Changing a nanobody's interface with a PqqD family protein

The target was a PqqD family protein from Pseudomonas, represented by this sequence: MSETTYHCDGRVAISVEPREMRMSHWLYAPKVVDQQRQQVLLDLSDSLWDLIATADETPDSIELMLRKYPGDRGSVMVSVGLDSGELRIGERRVDAGQLLAALDSTLN

The starting binder was a nanobody, numbered sequentially along its chain: QVQLVETGGGLVQPGGSLRLSCTASGFTFRYSFMNWVRQAPGKGLEWLSGIAGYSGYPYYADSVKGRFTISRDNAKNTLYLQMNSLQPDDTAVYFCARLLGVGSVGSADYWGQGTQVTVSS

All structures and binding effects described here were computed, and none was measured.

The first trial made the change V102I in the binder's CDR3 loop. Compared with the starting design, the variant was expected to bind the target more tightly. Val102 had rested against the target's Arg67 and made a backbone hydrogen bond to its Ser75. Ile102 kept both interactions and also packed against Ser75, so its extra carbon probably filled a little unused space. The variant became the reference, the best design so far and the base for further changes.

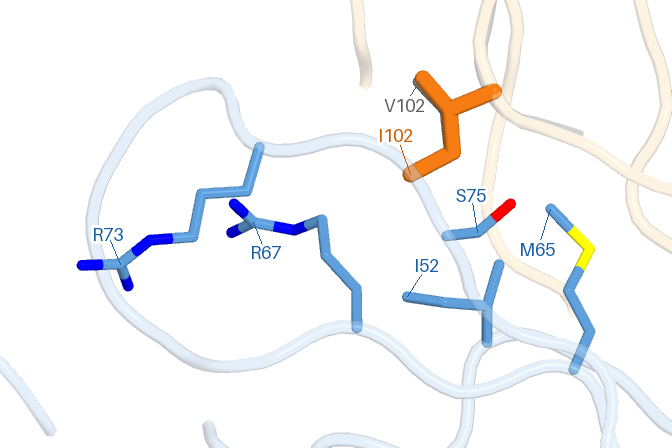
V102I is shown with the old side chain in gray, the new one in orange, and target residues including Ile52, Arg67 and Ser75 in blue. In every panel, a dashed line is a polar contact in that particular model; some don't hold up in repeat predictions, and the text doesn't count them.

Trial 2 combined A52M and Y54T in CDR2. With these changes, recognition of the target was predicted to deteriorate sharply. The binder's Ala52 had touched target Ile52, while its Tyr54 had hydrogen-bonded to target Thr5 and His7 and lain against Thr5, Tyr28, Leu51 and Thr54. The variant could not be placed reliably on the target. Crowding by methionine and loss of the aromatic ring were both plausible causes, and the trial did not separate them.

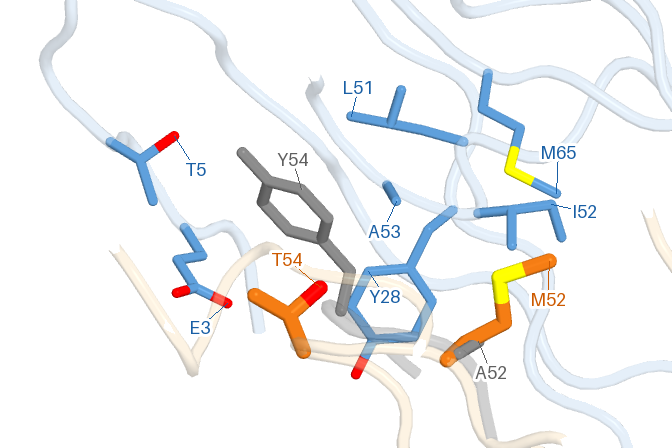
A52M and Y54T are overlaid on the earlier design's pose, near target Thr5, Tyr28, Leu51 and Ile52.

Once R30K and S32W were made in CDR1 in trial 3, the binder was predicted to grip the target far more loosely than the reference did. Its Arg30 had formed a salt bridge with target Glu3, and its Ser32 had only grazed target Ala53 and Thr54. The variant's binding geometry was uncertain. Lysine preserved the positive charge, whereas tryptophan added much bulk, but neither change could be blamed alone. Both were dropped.

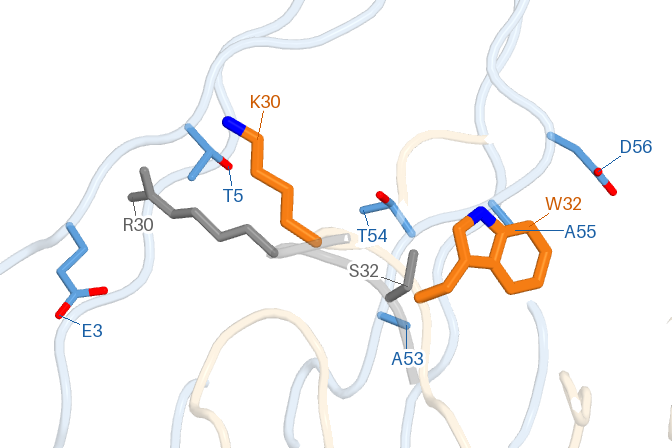
R30K and S32W appear beside target Glu3, Ala53 and Thr54.

Trial 4 made Y31H in CDR1, and the variant was expected to bind about as tightly as the reference. Like the tyrosine, His31 sat against the target's Thr5 and His7 and shared a backbone hydrogen bond with its Thr54. A smaller aromatic ring apparently served about equally well here. The reference kept Tyr31.

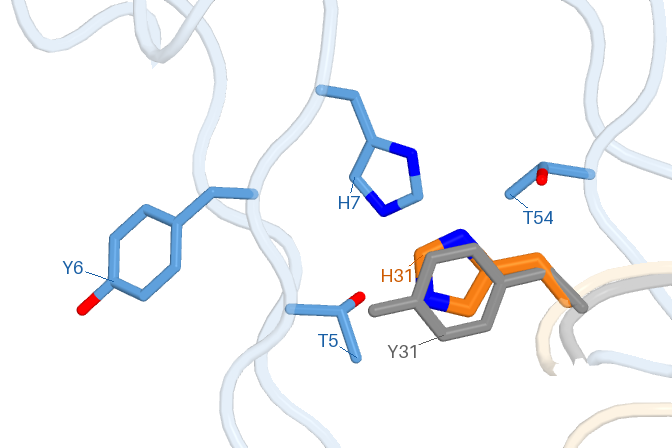
Y31H is shown with target Thr5, Tyr6, His7 and Thr54.

With G53A in CDR2, the change of trial 5, recognition of the target was predicted to improve. The binder's Gly53 had bonded backbone to backbone with target Ile52. Alanine preserved that hydrogen bond and added contact with the target's own Ala53, although binder Tyr54 lost its packing against target Thr54. The methyl group may have filled a small gap or steadied the loop, since alanine is less flexible than glycine. G53A joined V102I in the reference.

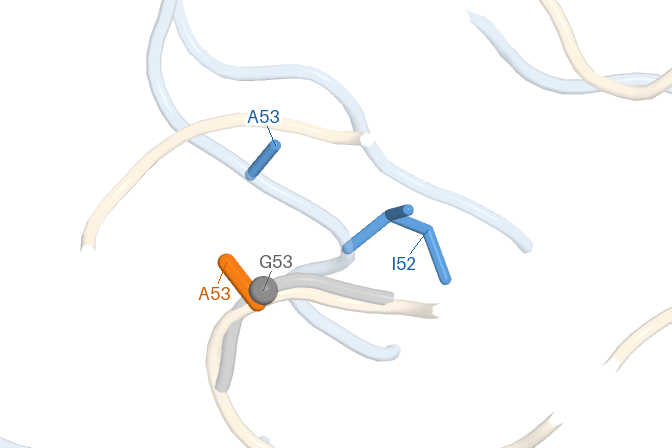
The binder's G53A change is shown next to target Ile52 and Ala53.

Trial 6 paired Y57S with Y59L in CDR2. Once they were made, the modelled grip was much looser than that of the reference. Binder Tyr57 had leaned on target His25, and binder Tyr59 on target Arg67. The serine now only brushed target Trp26, and the leucine scarcely reached target Arg67 and Asp72. The binder also lost Tyr54's hydrogen bond to target His7 and Arg98's salt bridge to target Asp56. Removing both rings probably cost too much packing, though their separate shares were unknown.

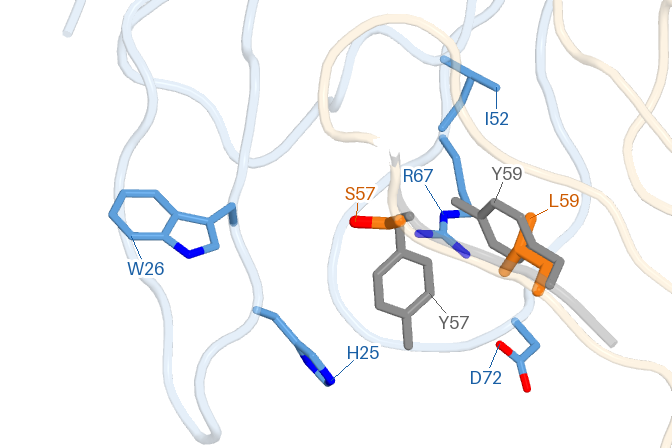
Y57S and Y59L appear with target His25, Trp26, Arg67 and Asp72.

The Y54R variant of trial 7 was expected to bind far more weakly than the reference. Tyr54 had nestled among the target's Thr5, Tyr28, Leu51 and Ala53, with hydrogen bonds to Thr5 and His7. No dependable arrangement of the complex emerged with arginine. A flexible, charged side chain was presumably a poor substitute for a flat ring on this largely nonpolar patch, and Tyr54 stayed.

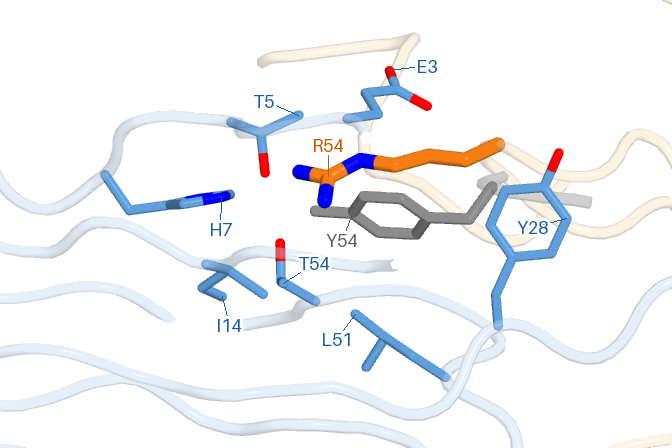
Y54R is overlaid on the earlier design's pose, among target Thr5, His7, Tyr28 and Leu51.

Trial 8 made S55T in CDR2, with which predicted recognition of the target deteriorated severely. Threonine touched target Tyr28 just as serine had, but the binder's neighboring Tyr54 lost its hydrogen bond to target His7. Branching close to the backbone may have disturbed the loop, although the contacts did not explain so large an effect. Ser55 was retained.

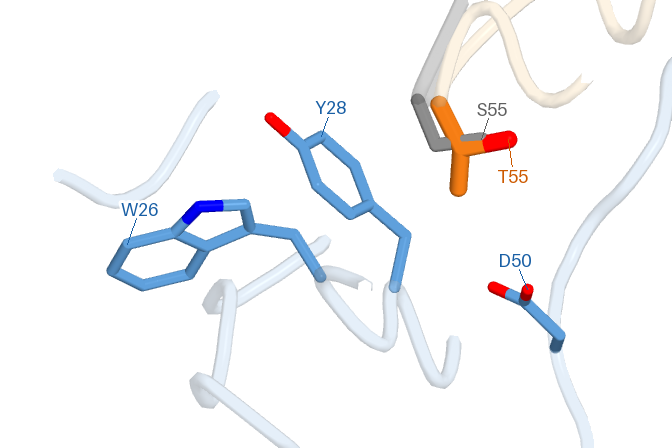
S55T is shown beside target Trp26, Tyr28 and Asp50.

Once Y31R was made in trial 9, the binder was predicted to hold the target more loosely than the reference did. Arg31 kept the packing against target Thr5 and His7 and the backbone bond to Thr54, but lacked the hydrogen bond that Tyr31 made in this reference to the backbone of target Tyr6. Binder Arg30 also lost its salt bridge to target Glu3, and binder Tyr54 its bond to target His7. A ring, whether tyrosine or histidine, seemed to suit this site better than a long charged chain.

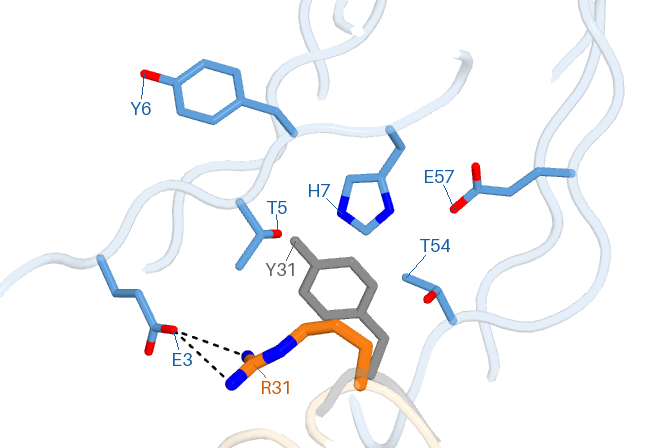
Y31R appears with target Glu3, Thr5, Tyr6, His7 and Thr54.

Trial 10 combined Y31H and Y54F, and the variant was expected to bind more tightly than the reference. His31 gave up the tyrosine's contacts with target Thr5 and Tyr6 but hydrogen-bonded to target His7 and Glu57, while still packing against His7 and holding the backbone bond to Thr54. Phe54, lacking a hydroxyl, lost the hydrogen bonds to target Thr5 and His7, yet its packing spread to His7 and Thr54 as well as Thr5, Tyr28, Leu51 and Ala53. Elsewhere, binder Ile102 gained contact with target Ile52, and binder Arg30 lost its salt bridge to target Glu3.

Since both binder rings adjoined target His7, they may have complemented each other, with histidine supplying hydrogen bonds and phenylalanine nonpolar surface. Y31H alone had been neutral in an earlier reference, but Y54F was not tested alone, so the gain belonged to the pair. Both entered the reference.

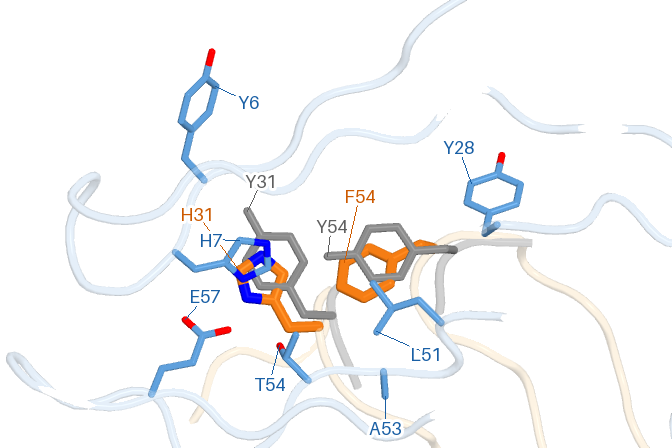
Y31H and Y54F are shown with target His7, Tyr28, Leu51, Thr54 and Glu57.

With I102Y in trial 11, recognition of the target was predicted to continue essentially unaltered. Ile102 had lain against target Ile52 and Arg67. Tyr102 kept Arg67, left Ile52, and reached target Gly74 and Ser75, with a backbone hydrogen bond to the latter. Meanwhile, binder Tyr59 shifted its packing from target Arg67 to Ile52. The exchanges appeared to balance, and the reference kept Ile102.

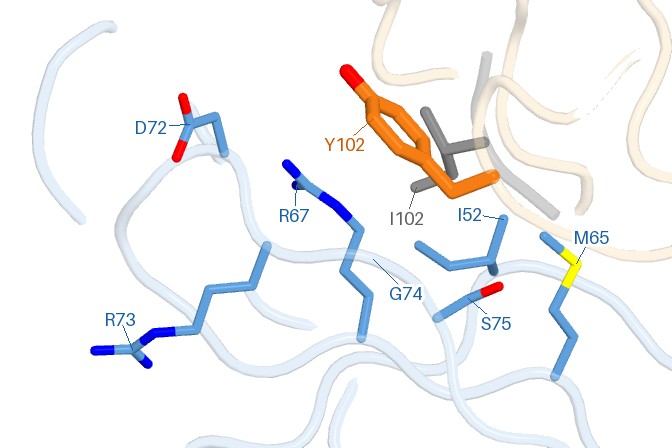
I102Y appears among target Ile52, Arg67, Gly74 and Ser75.

Once Y57I was made in trial 12, the computed grip on the target was far looser than the reference's. Where Tyr57 had rested on target His25, isoleucine made only glancing contact with target Trp26 and Asp50. Binder Phe54 also lost its packing against target Tyr28. Hydrophobic character alone seemed insufficient at position 57, perhaps because His25 called for the reach and flat face of a ring.

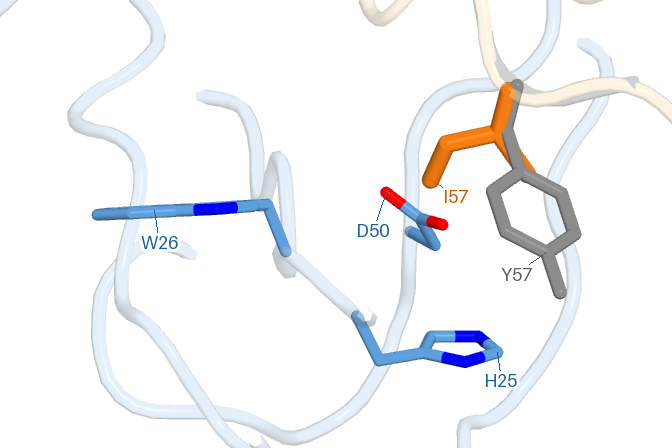
Y57I is shown near target His25, Trp26 and Asp50.

Trial 13 made I102R, and the variant was expected to bind more weakly than the reference. Arg102 touched target Arg67 and Asp72 and hydrogen-bonded to the Asp72 backbone, but it gave up isoleucine's contact with target Ile52 and brought a positive charge close to that of Arg67. Binder Phe54 picked up contact with Ile52. Repulsion between the arginines probably helped outweigh the new interactions, given that uncharged tyrosine had been tolerated here.

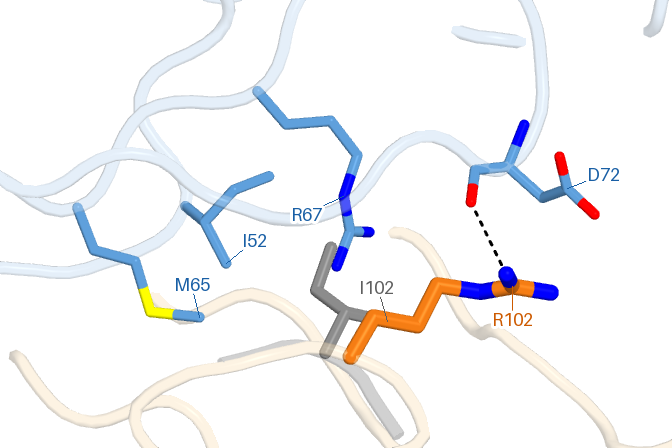
I102R appears beside target Ile52, Met65, Arg67 and Asp72.

When F54W and S55I were made together in trial 14, predicted recognition deteriorated greatly. Trp54 retained phenylalanine's contacts with target Thr5, His7, Leu51 and Ala53 and added Ile52, but lost Tyr28 and Thr54. Ile55, like serine, touched target Tyr28. The larger ring may have fitted poorly, but isoleucine branches near the backbone just as the unfavorable threonine did, so either change could have been responsible. Neither was kept.

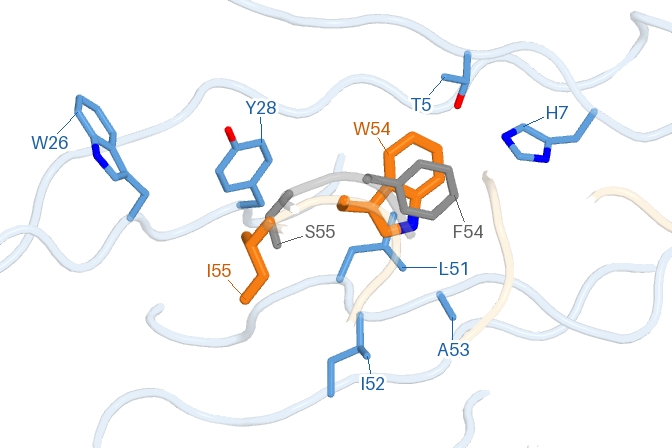
F54W and S55I are shown with target Thr5, His7, Tyr28, Leu51 and Ile52.

Once Y57E was made in trial 15, the binder was predicted to grip much more loosely than the reference did. Glu57 still packed against target His25 and even added a hydrogen bond to it, while contact with target Ile52 passed from binder Ile102 to binder Phe54. These contacts did not account for the size of the loss. Possibly the new bond could not repay the removal of a ring and the cost of drawing a charged group out of water.

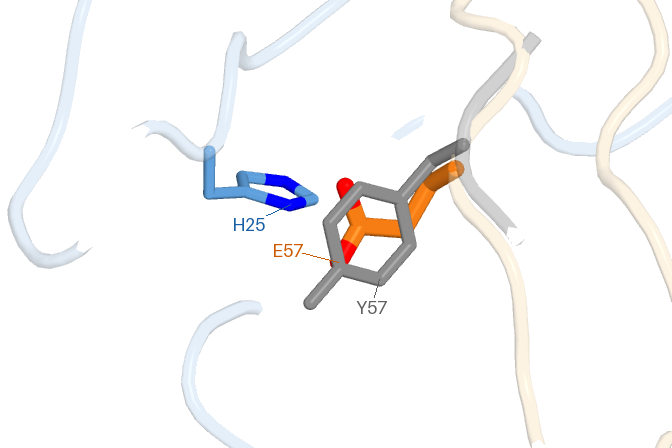
Y57E is shown next to target His25.

The F54R variant of trial 16 was expected to bind far more weakly than the reference. Phe54 had been surrounded by target Thr5, His7, Tyr28, Leu51, Ala53 and Thr54, and with arginine the binder's position on the target could not be established. This echoed Y54R and supported the inference that the patch preferred an uncharged ring.

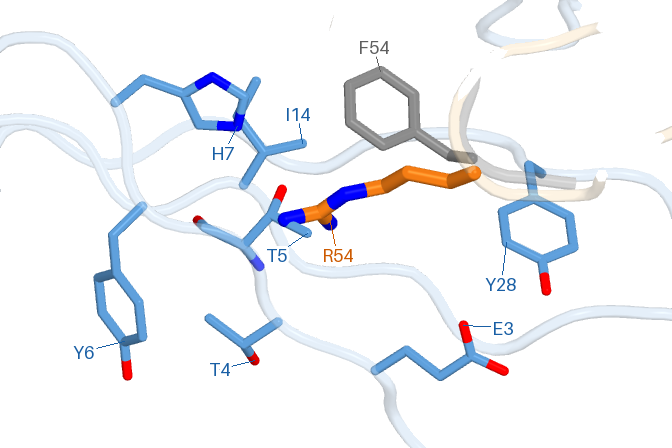
F54R is overlaid on the earlier design's pose, near target Thr5, His7 and Tyr28.

Trial 17 combined A53Y in CDR2 with L99Q in CDR3, and recognition of the target was predicted to deteriorate steeply. The binder's Ala53 had touched target Ala53 and bonded through its backbone to target Ile52, while binder Leu99 had only skimmed target Met65. The variant gave no trustworthy model of the complex. Tyrosine may have been too large where the backbones met, but a contribution from L99Q could not be excluded. The reference stood.

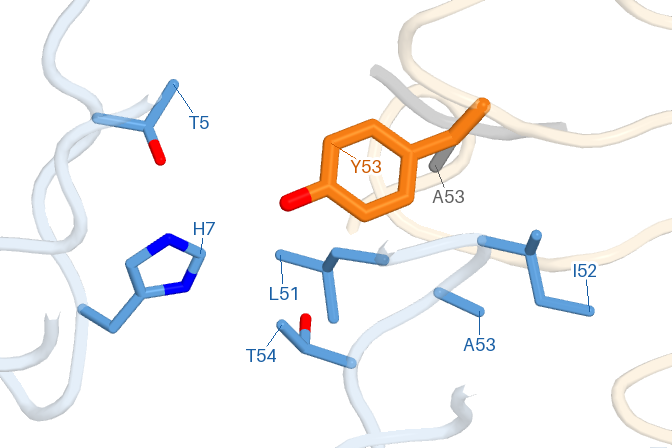
The binder's A53Y change appears with target Leu51, Ile52, Ala53 and Thr54.

The best design overall came from trial 10. It carried Y31H, G53A, Y54F and V102I, had a confidently modelled interface, and was predicted to bind far better than the starting nanobody. Its sequence was: QVQLVETGGGLVQPGGSLRLSCTASGFTFRHSFMNWVRQAPGKGLEWLSGIAAFSGYPYYADSVKGRFTISRDNAKNTLYLQMNSLQPDDTAVYFCARLLGIGSVGSADYWGQGTQVTVSS

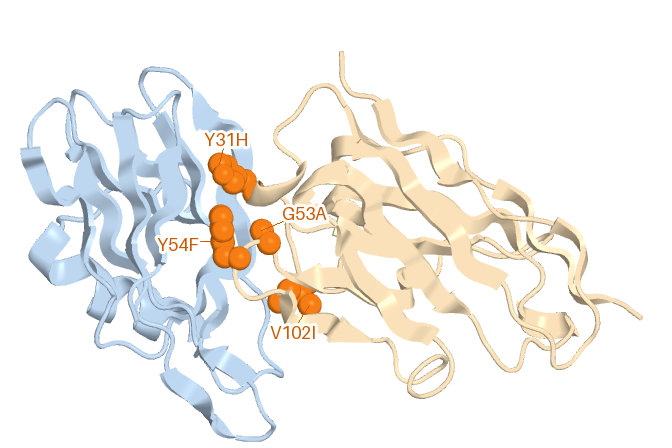
The final complex is shown with the target in pale blue, the binder in pale orange, and the side chains changed by Y31H, G53A, Y54F and V102I as orange spheres.

For this target, the predictions favored a binder whose CDR2 set aromatic rings and small residues against a surface made mostly of strands. Binder position 54 called for an uncharged ring against target Thr5, His7, Tyr28 and Leu51. Phenylalanine there did best, in partnership with histidine at CDR1 position 31, which hydrogen-bonded to target His7 and Glu57. The predictions also favored tyrosine at binder position 57 against target His25, serine at 55 beside target Tyr28, and alanine at 53, where the backbone bonded to target Ile52. At CDR3 position 102 they favored a sizeable uncharged side chain, isoleucine or tyrosine, next to target Arg67.

The rest of the modelled interface placed binder Phe33 and Ala52 on target Ile52, binder Tyr59 on target Arg67, binder Leu100 on target Met77, and binder Arg98 in a salt bridge with target Asp56, although none of these was tested singly. The predictions argued against arginine at binder positions 31, 54 and 102, branching near the backbone at 55, and loss of the ring at 57. Bulky residues at 32, 52 and 53 also looked best avoided, on the weaker evidence of paired changes.